# Designing a minibinder for phosphoheptose isomerase

A tyrosine sits on a loop of phosphoheptose isomerase, just past the end of a helix. Its ring, surrounded by a mix of polar, charged and oily neighbours, marks the site that our 74-residue minibinder covers. Every structure and change in binding described here is computed, not measured in the lab.

Target sequence: MSAIRLKTHRVEKPWGRHTLWPGFPDPAPEGDPVGEVWFQTLDGSEPDLLVKYLFTSEKLSIQVHPDDEAARASGYPRGKDEAWVILAAEPDSTIALGTVKPLTGDELRAAALDGSIEHLVDWKPAKAGDVIYSPARTVHAIGAGLTLVEVQQNVDLTYRLYDYGRPRELHLTDGVAVSDAVPFAVEDKSVVVAPGRTILCEGGKFVLERWSWDGERSVTLPADRPGLFIPVTGSGTIDGAAWEAGECWAVDGGAAISVAPGADILFSYPGPERLEF

Starting binder: GEPTLHEVILAANLVVSSMDDPQLKQRMQDLRRADSDDGADDEEVREMLREVLQALEEQGGIEEVIRRLRERRQ

Co-folded model of the target and the binder:
Amino acid sequence: MSAIRLKTHRVEKPWGRHTLWPGFPDPAPEGDPVGEVWFQTLDGSEPDLLVKYLFTSEKLSIQVHPDDEAARASGYPRGKDEAWVILAAEPDSTIALGTVKPLTGDELRAAALDGSIEHLVDWKPAKAGDVIYSPARTVHAIGAGLTLVEVQQNVDLTYRLYDYGRPRELHLTDGVAVSDAVPFAVEDKSVVVAPGRTILCEGGKFVLERWSWDGERSVTLPADRPGLFIPVTGSGTIDGAAWEAGECWAVDGGAAISVAPGADILFSYPGPERLEF
Amino acid sequence: GEPTLHEVILAANLVVSSMDDPQLKQRMQDLRRADSDDGADDEEVREMLREVLQALEEQGGIEEVIRRLRERRQ
């Protein structure tokens, strides 16, 4: 049984930001902006799930990710389901999810080539507090002006369908093949299951939950479902070690966790069903 | 036509994933991250791919990459 703080890996992007979430050092104003912060194991192992913060000043490409079957056919260990928890959003921020009407593969390909895909994906308003589970095969794009936590299946495989005229390679053959080009309904499926414990996402590749309790509790995890403890705000201890906002800890087997009042904590582990704590 | 950068990376990944070579697997992982990275420089990705392909040429595996690319074009 162990809880281990993951190391951070900062990724500079021209579309990133110079003001990050509290707990992350801001890049110098004259330096490169930061687009992502990844949480990685100390030994380079790749657990089933990966946690990132994203900081966007520009919209990202319209893209899609393969499911497990398609990813494994290409030699990858898994597909890429993901969830987003919006922490901050500028007033007109959006996320594209699905298409405004059903498109065939040929229609999607043609739309990517002539640029009409930009208006055929369904750009939805995004605001702080929003939680979205985006399964593999969903055509999507993260818009400008967002700060979010992304929990995803741990794989680095993206098919870019459209990049707004920027001179980047597009991945139309494989991308169209794995795309469900249909309308996507965003539903708030949050369920309060105990005082201070809310399930944000379940039934898919991982469970994502929010904790708002304080004091001391223990969690116990099956050996094949290690957890990720993601304190967004607040402070406390985990197995006697101090944790702070902006960290991420890998939890194998279980941990004793202390949370000061007012903390906002995310916890995630492989799915499909919630664990009983 | 010519295979895309991404198509070559997919084929190379299949070959590397079946090998027992930790250093090459690390290079392949770095390449996958750069290729999936929104905003990545295509030339940087191309250079990283070249290094992986050179390693496959030296250690064996390049013929299998070529075979898989031919299969995708059919």

That tyrosine is the target's Y76. In the starting model, the binder's first helix lies against the target's S74, G75 and Y76, and also reaches Y159, E169 and H171. The second helix faces the target's W38, E46 and D156, and the loop after it meets K13, S61 and R168.

Each step makes two substitutions in the template, meaning the best binder so far, and is judged against it.

## Step 1: L10I and Q29K

In which direction do L10I and Q29K push predicted binding?

Result: Upward, and this design becomes the template.

In the first helix, L10 rests against the target's Y76, whereas the branched I10 leans on S74. In the second helix, Q29 hydrogen-bonds to the target's E46, and K29 replaces this with a salt bridge, while the binder's R33 gives up its own bridge to E46. Lysine is a natural partner for that carboxylate, but either substitution could account for the gain.

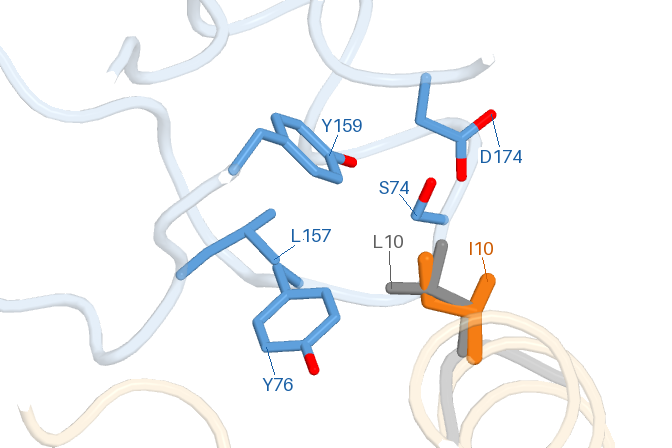
L10I near the target's S74, Y76 and Y159, with the old side chain gray, the new one orange and target residues blue. The close-ups each come from a single predicted structure, whose polar contacts are dashed; the text counts only contacts that most of the models share.

## Step 2: S18P and D37S

Do S18P and D37S favour or disfavour binding in the model?

Result: They do neither, so the template stays.

Position 18, in the first helix, has no lasting hold on the target as serine or proline. In the binder's loop, D37 forms a salt bridge with the target's K13. S37 hydrogen-bonds to K13 instead, and its backbone bonds to the target's R160 and R168, which may make up for the missing charge.

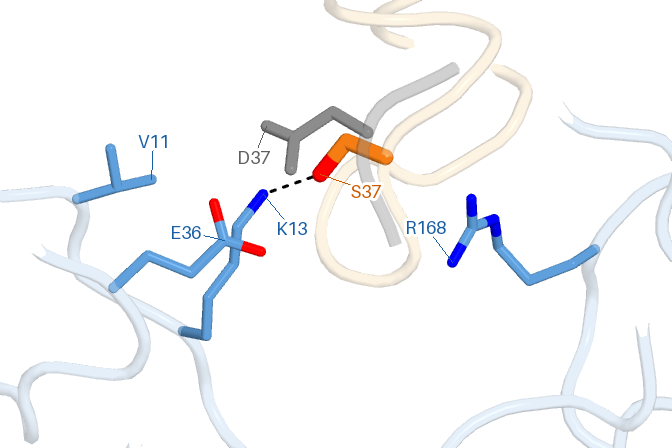
D37S with the target's K13, E36 and R168.

## Step 3: E7R and R33Y

Are E7R and R33Y a predicted gain, loss or wash?

Result: A large loss, and the pair is dropped.

In the first helix, E7 only grazes the target's T173, while R7 forms a salt bridge with D174. In the second, R33 lies against the target's W38 and D156, but Y33 keeps only W38. The binder's N13 also loses its hydrogen bonds to the backbone of the target's S74 and G75. The new bridge may come at the cost of how the first helix sits.

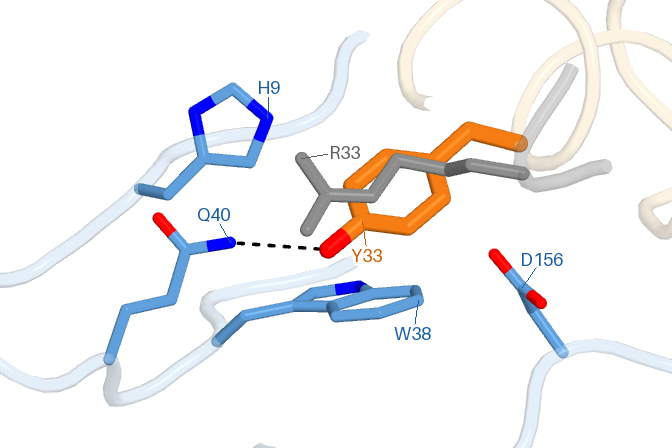
R33Y beside the target's W38 and D156.

## Step 4: D37S and E57A

Which way do D37S and E57A move predicted binding?

Result: It stays about where it was, and the template is unchanged.

S37 again trades the salt bridge with the target's K13 for a hydrogen bond. Position 57, in the third helix, stays out of the interface before and after. With two different partners, D37S makes little difference, suggesting that a neutral polar group can serve here.

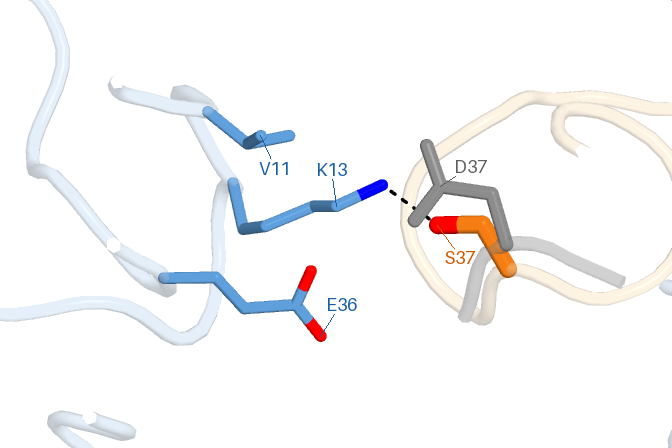
D37S with the target's V11, K13 and E36.

## Step 5: E7P and R72K

Are E7P and R72K expected to help or hinder binding?

Result: They hinder it, and neither is kept.

P7 brushes the target's E169 where E7 brushed T173. In the fourth helix, K72 preserves the salt bridge that R72 makes with the target's D174. These contacts do not explain the decline. Proline can strain a helix, but its effect is not isolated here.

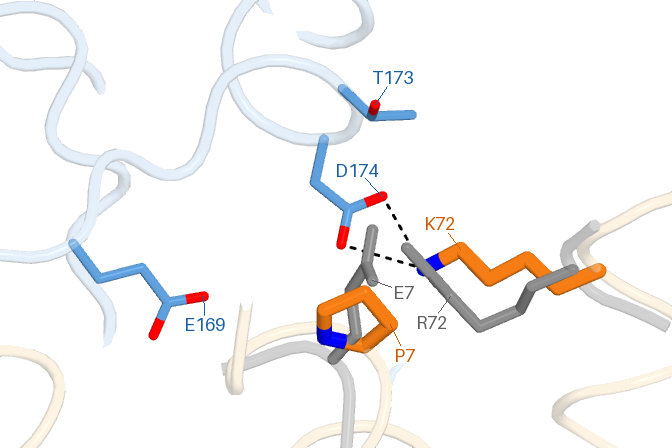
R72K and E7P with the target's E169, T173 and D174.

## Step 6: L14A and K29H

Does the model call L14A and K29H a gain, a loss or a wash?

Result: A loss, so the template stands.

In the first helix, L14 covers the target's S74 and G75, which the short A14 hardly reaches. H29 hydrogen-bonds to the target's E46 but, being mostly uncharged, does not reproduce the lysine's salt bridge. Thinner packing, the lost charge or both could be responsible.

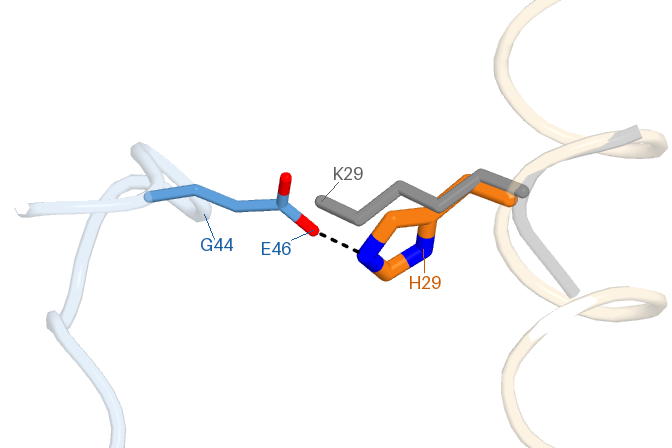
K29H near the target's G44 and E46.

## Step 7: H6F and L14Q

Where do H6F and L14Q send predicted binding?

Result: Downward, and both are set aside.

H6, in the first helix, nestles against the target's Y159 and H171. F6 keeps these contacts and adds L157 and D174. Q14 still touches the target's S74 and hydrogen-bonds to the backbone of A73, but no longer covers G75. Extra contacts need not mean a better fit: an oily ring beside an aspartate, or a polar group replacing leucine, may carry a cost.

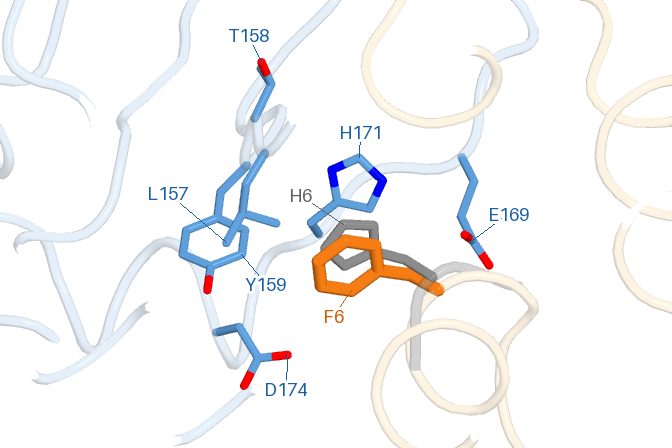
H6F among the target's L157, Y159, H171 and D174.

## Step 8: L14N and S36K

Do L14N and S36K favour or disfavour predicted binding?

Result: They strongly disfavour it and are discarded.

The model cannot place this binder reliably, so only the old contacts can guide us. L14 covers the target's S74 and G75, and S36, in the second helix, fits against D156 and L157. Asparagine offers less oily surface, and a long lysine may not fit where serine does.

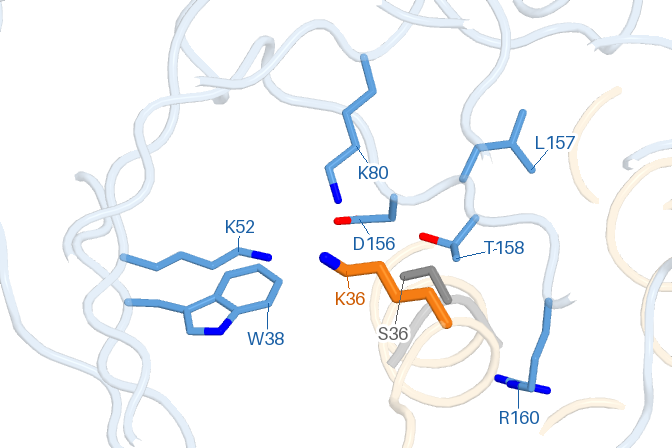
S36K with the target's D156, L157, T158 and R160.

## Step 9: E7Q and D35A

Gain, loss or wash: what is predicted for E7Q and D35A?

Result: A loss, and we keep the template.

D35, in the second helix, sits near the target's similarly negative E169. A35 removes that possible repulsion and only skims the target's R160, while Q7 makes no lasting contact. However, the binder's T4 and L5 both stop resting against E169, so the start of the binder may be less well seated.

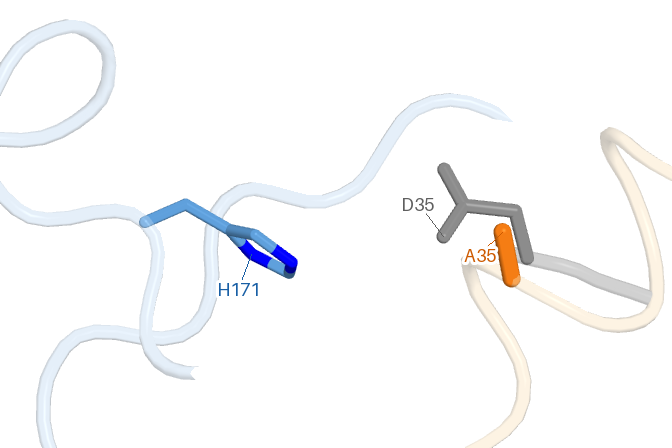
D35A near the target's H171.

## Step 10: I10Y and S36R

In which direction do I10Y and S36R shift computed binding?

Result: Sharply downward, so neither goes forward.

Again, no dependable binding arrangement emerges. Both substitutions add bulk at occupied spots, with I10 against the target's S74 and S36 against D156 and L157. Crowding is a plausible cause. Lysine and arginine at position 36 have now both accompanied large losses, though neither appears alone.

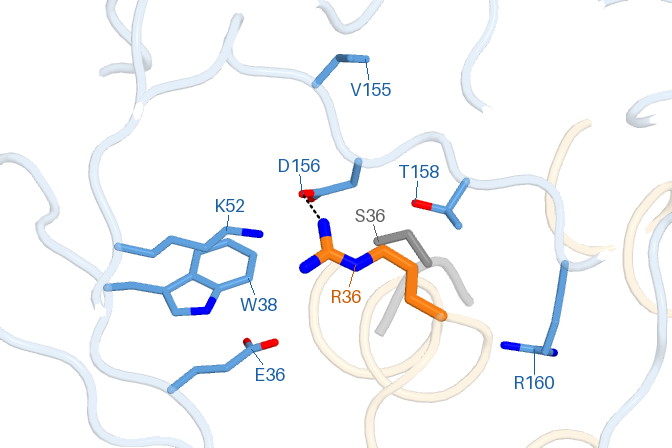
S36R with the target's W38, D156, T158 and R160.

## Step 11: N13A and R32A

Should N13A and R32A strengthen or weaken binding, according to the model?

Result: They weaken it greatly, and the template remains.

The binder's position on the target becomes uncertain. In the template, N13 in the first helix hydrogen-bonds to the backbone of the target's S74 and G75, while R32 in the second lies against Y76. Alanine has neither the amide nor the reach for these jobs, so the pair probably removes an anchor.

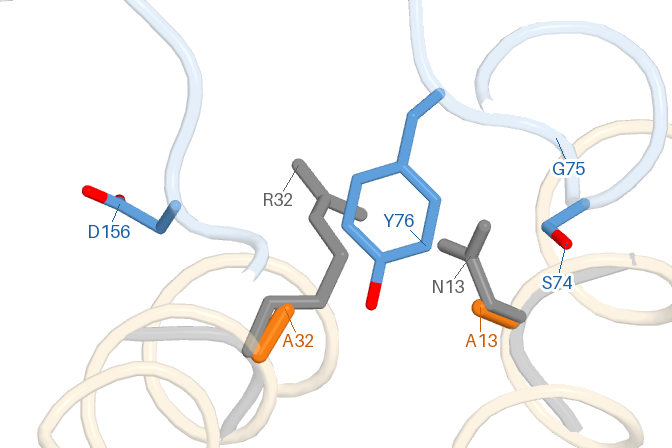
N13A and R32A, laid onto the template's pose, with the target's S74, G75 and Y76.

## Step 12: E7M and D37A

Do E7M and D37A come out as a predicted gain, loss or wash?

Result: A loss, and they are not carried forward.

M7 finds no regular partner on the target. A37 makes a backbone hydrogen bond to the target's R168 but loses K13, and the binder's D38 loses its salt bridge to R168. Unlike serine, alanine has no side-chain group to bond with K13. That may matter, although E7M could also contribute.

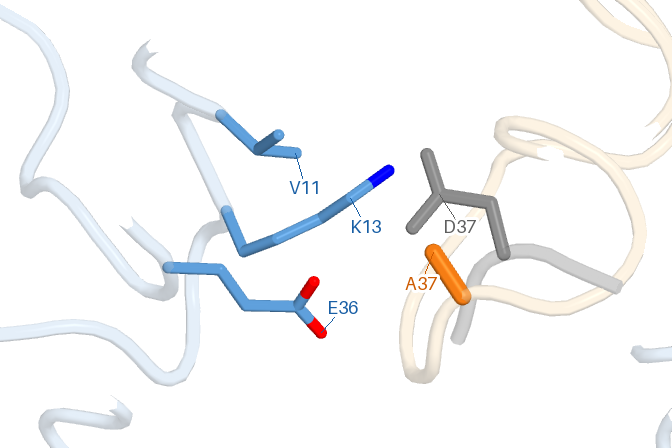
D37A with the target's V11, K13 and E36.

## Step 13: L5N and K29R

Which way do L5N and K29R push expected binding?

Result: Essentially nowhere, so the template holds.

Early in the first helix, N5 retains the backbone hydrogen bond to the target's E169 but loses the leucine's packing against it. R29 keeps the salt bridge to the target's E46. This suggests that the backbone matters more than the side chain at position 5, and that either positive residue can serve at 29.

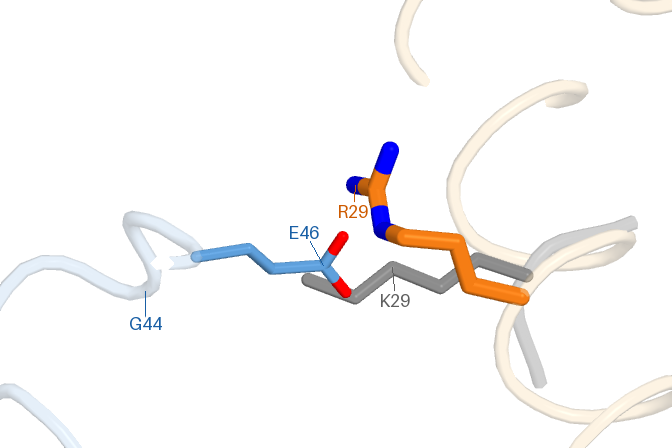
K29R near the target's G44 and E46.

## Step 14: R33Y and D41S

Do R33Y and D41S favour or disfavour modelled binding?

Result: They favour it, and this design becomes the template.

Y33 keeps the arginine's contacts with the target's W38 and D156 and adds hydrogen bonds to K13 and E36. Tyrosine suits such a spot, with a ring for packing and a hydroxyl for polar neighbours. The binder's H6 also gains a hydrogen bond to the target's D174. Loop position 41 has no lasting target contact as aspartate or serine, though an indirect effect is possible.

Compare step 3, where Y33 lacks these hydrogen bonds. The contrast casts suspicion on E7R, but D41S differs too, so the credit cannot be assigned cleanly.

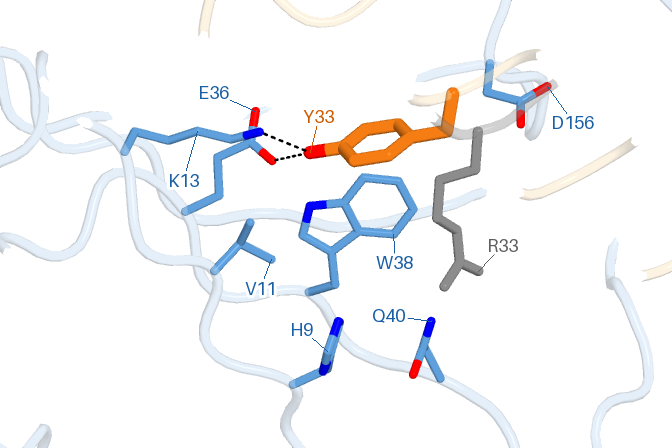
R33Y among the target's K13, E36, W38 and D156.

## The final design

The best design carries L10I, Q29K, R33Y and D41S. It is predicted to bind far better than the start, and its interface is modelled with confidence.

Final binder: GEPTLHEVIIAANLVVSSMDDPQLKQRMKDLRYADSDDGASDEEVREMLREVLQALEEQGGIEEVIRRLRERRQ

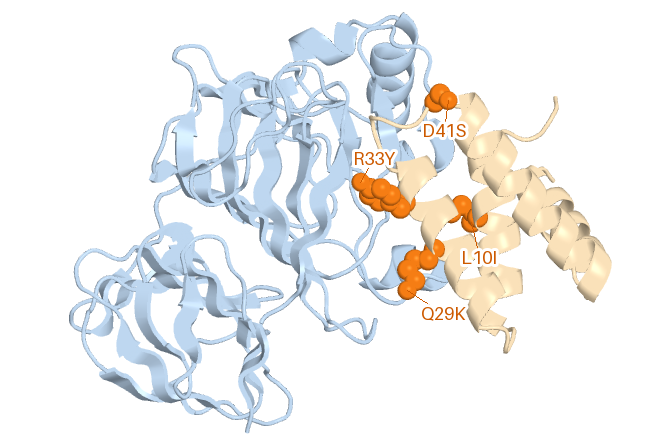
The final complex, with the target pale blue, the binder pale orange and the side chains that differ from the start as orange spheres.

## What this target wants

Because substitutions come in pairs, these preferences are inferences. Around the target's S74, G75 and Y76, the predictions favour an amide at binder position 13 to bond with the backbone, oily side chains such as I10 and L14, and the long R32 against the tyrosine.

Along the second helix, they favour lysine or arginine at 29 opposite the target's E46, a small residue at 36, and tyrosine at 33 when it can reach the target's K13 and E36. Position 37 does best with aspartate or serine facing that same K13. The binder's D38, never varied, engages the target's S61, R160 and R168. Near the start of the chain, H6 lies against the target's Y159 and H171, and the backbone at 5 and 6 holds E169.

The predictions argue against long positive side chains at 36, smaller or polar ones at 14, tyrosine at 10, and removing N13 and R32 together. They also favour leaving E7 alone: every pair that replaces it fares worse, even though it scarcely meets the target.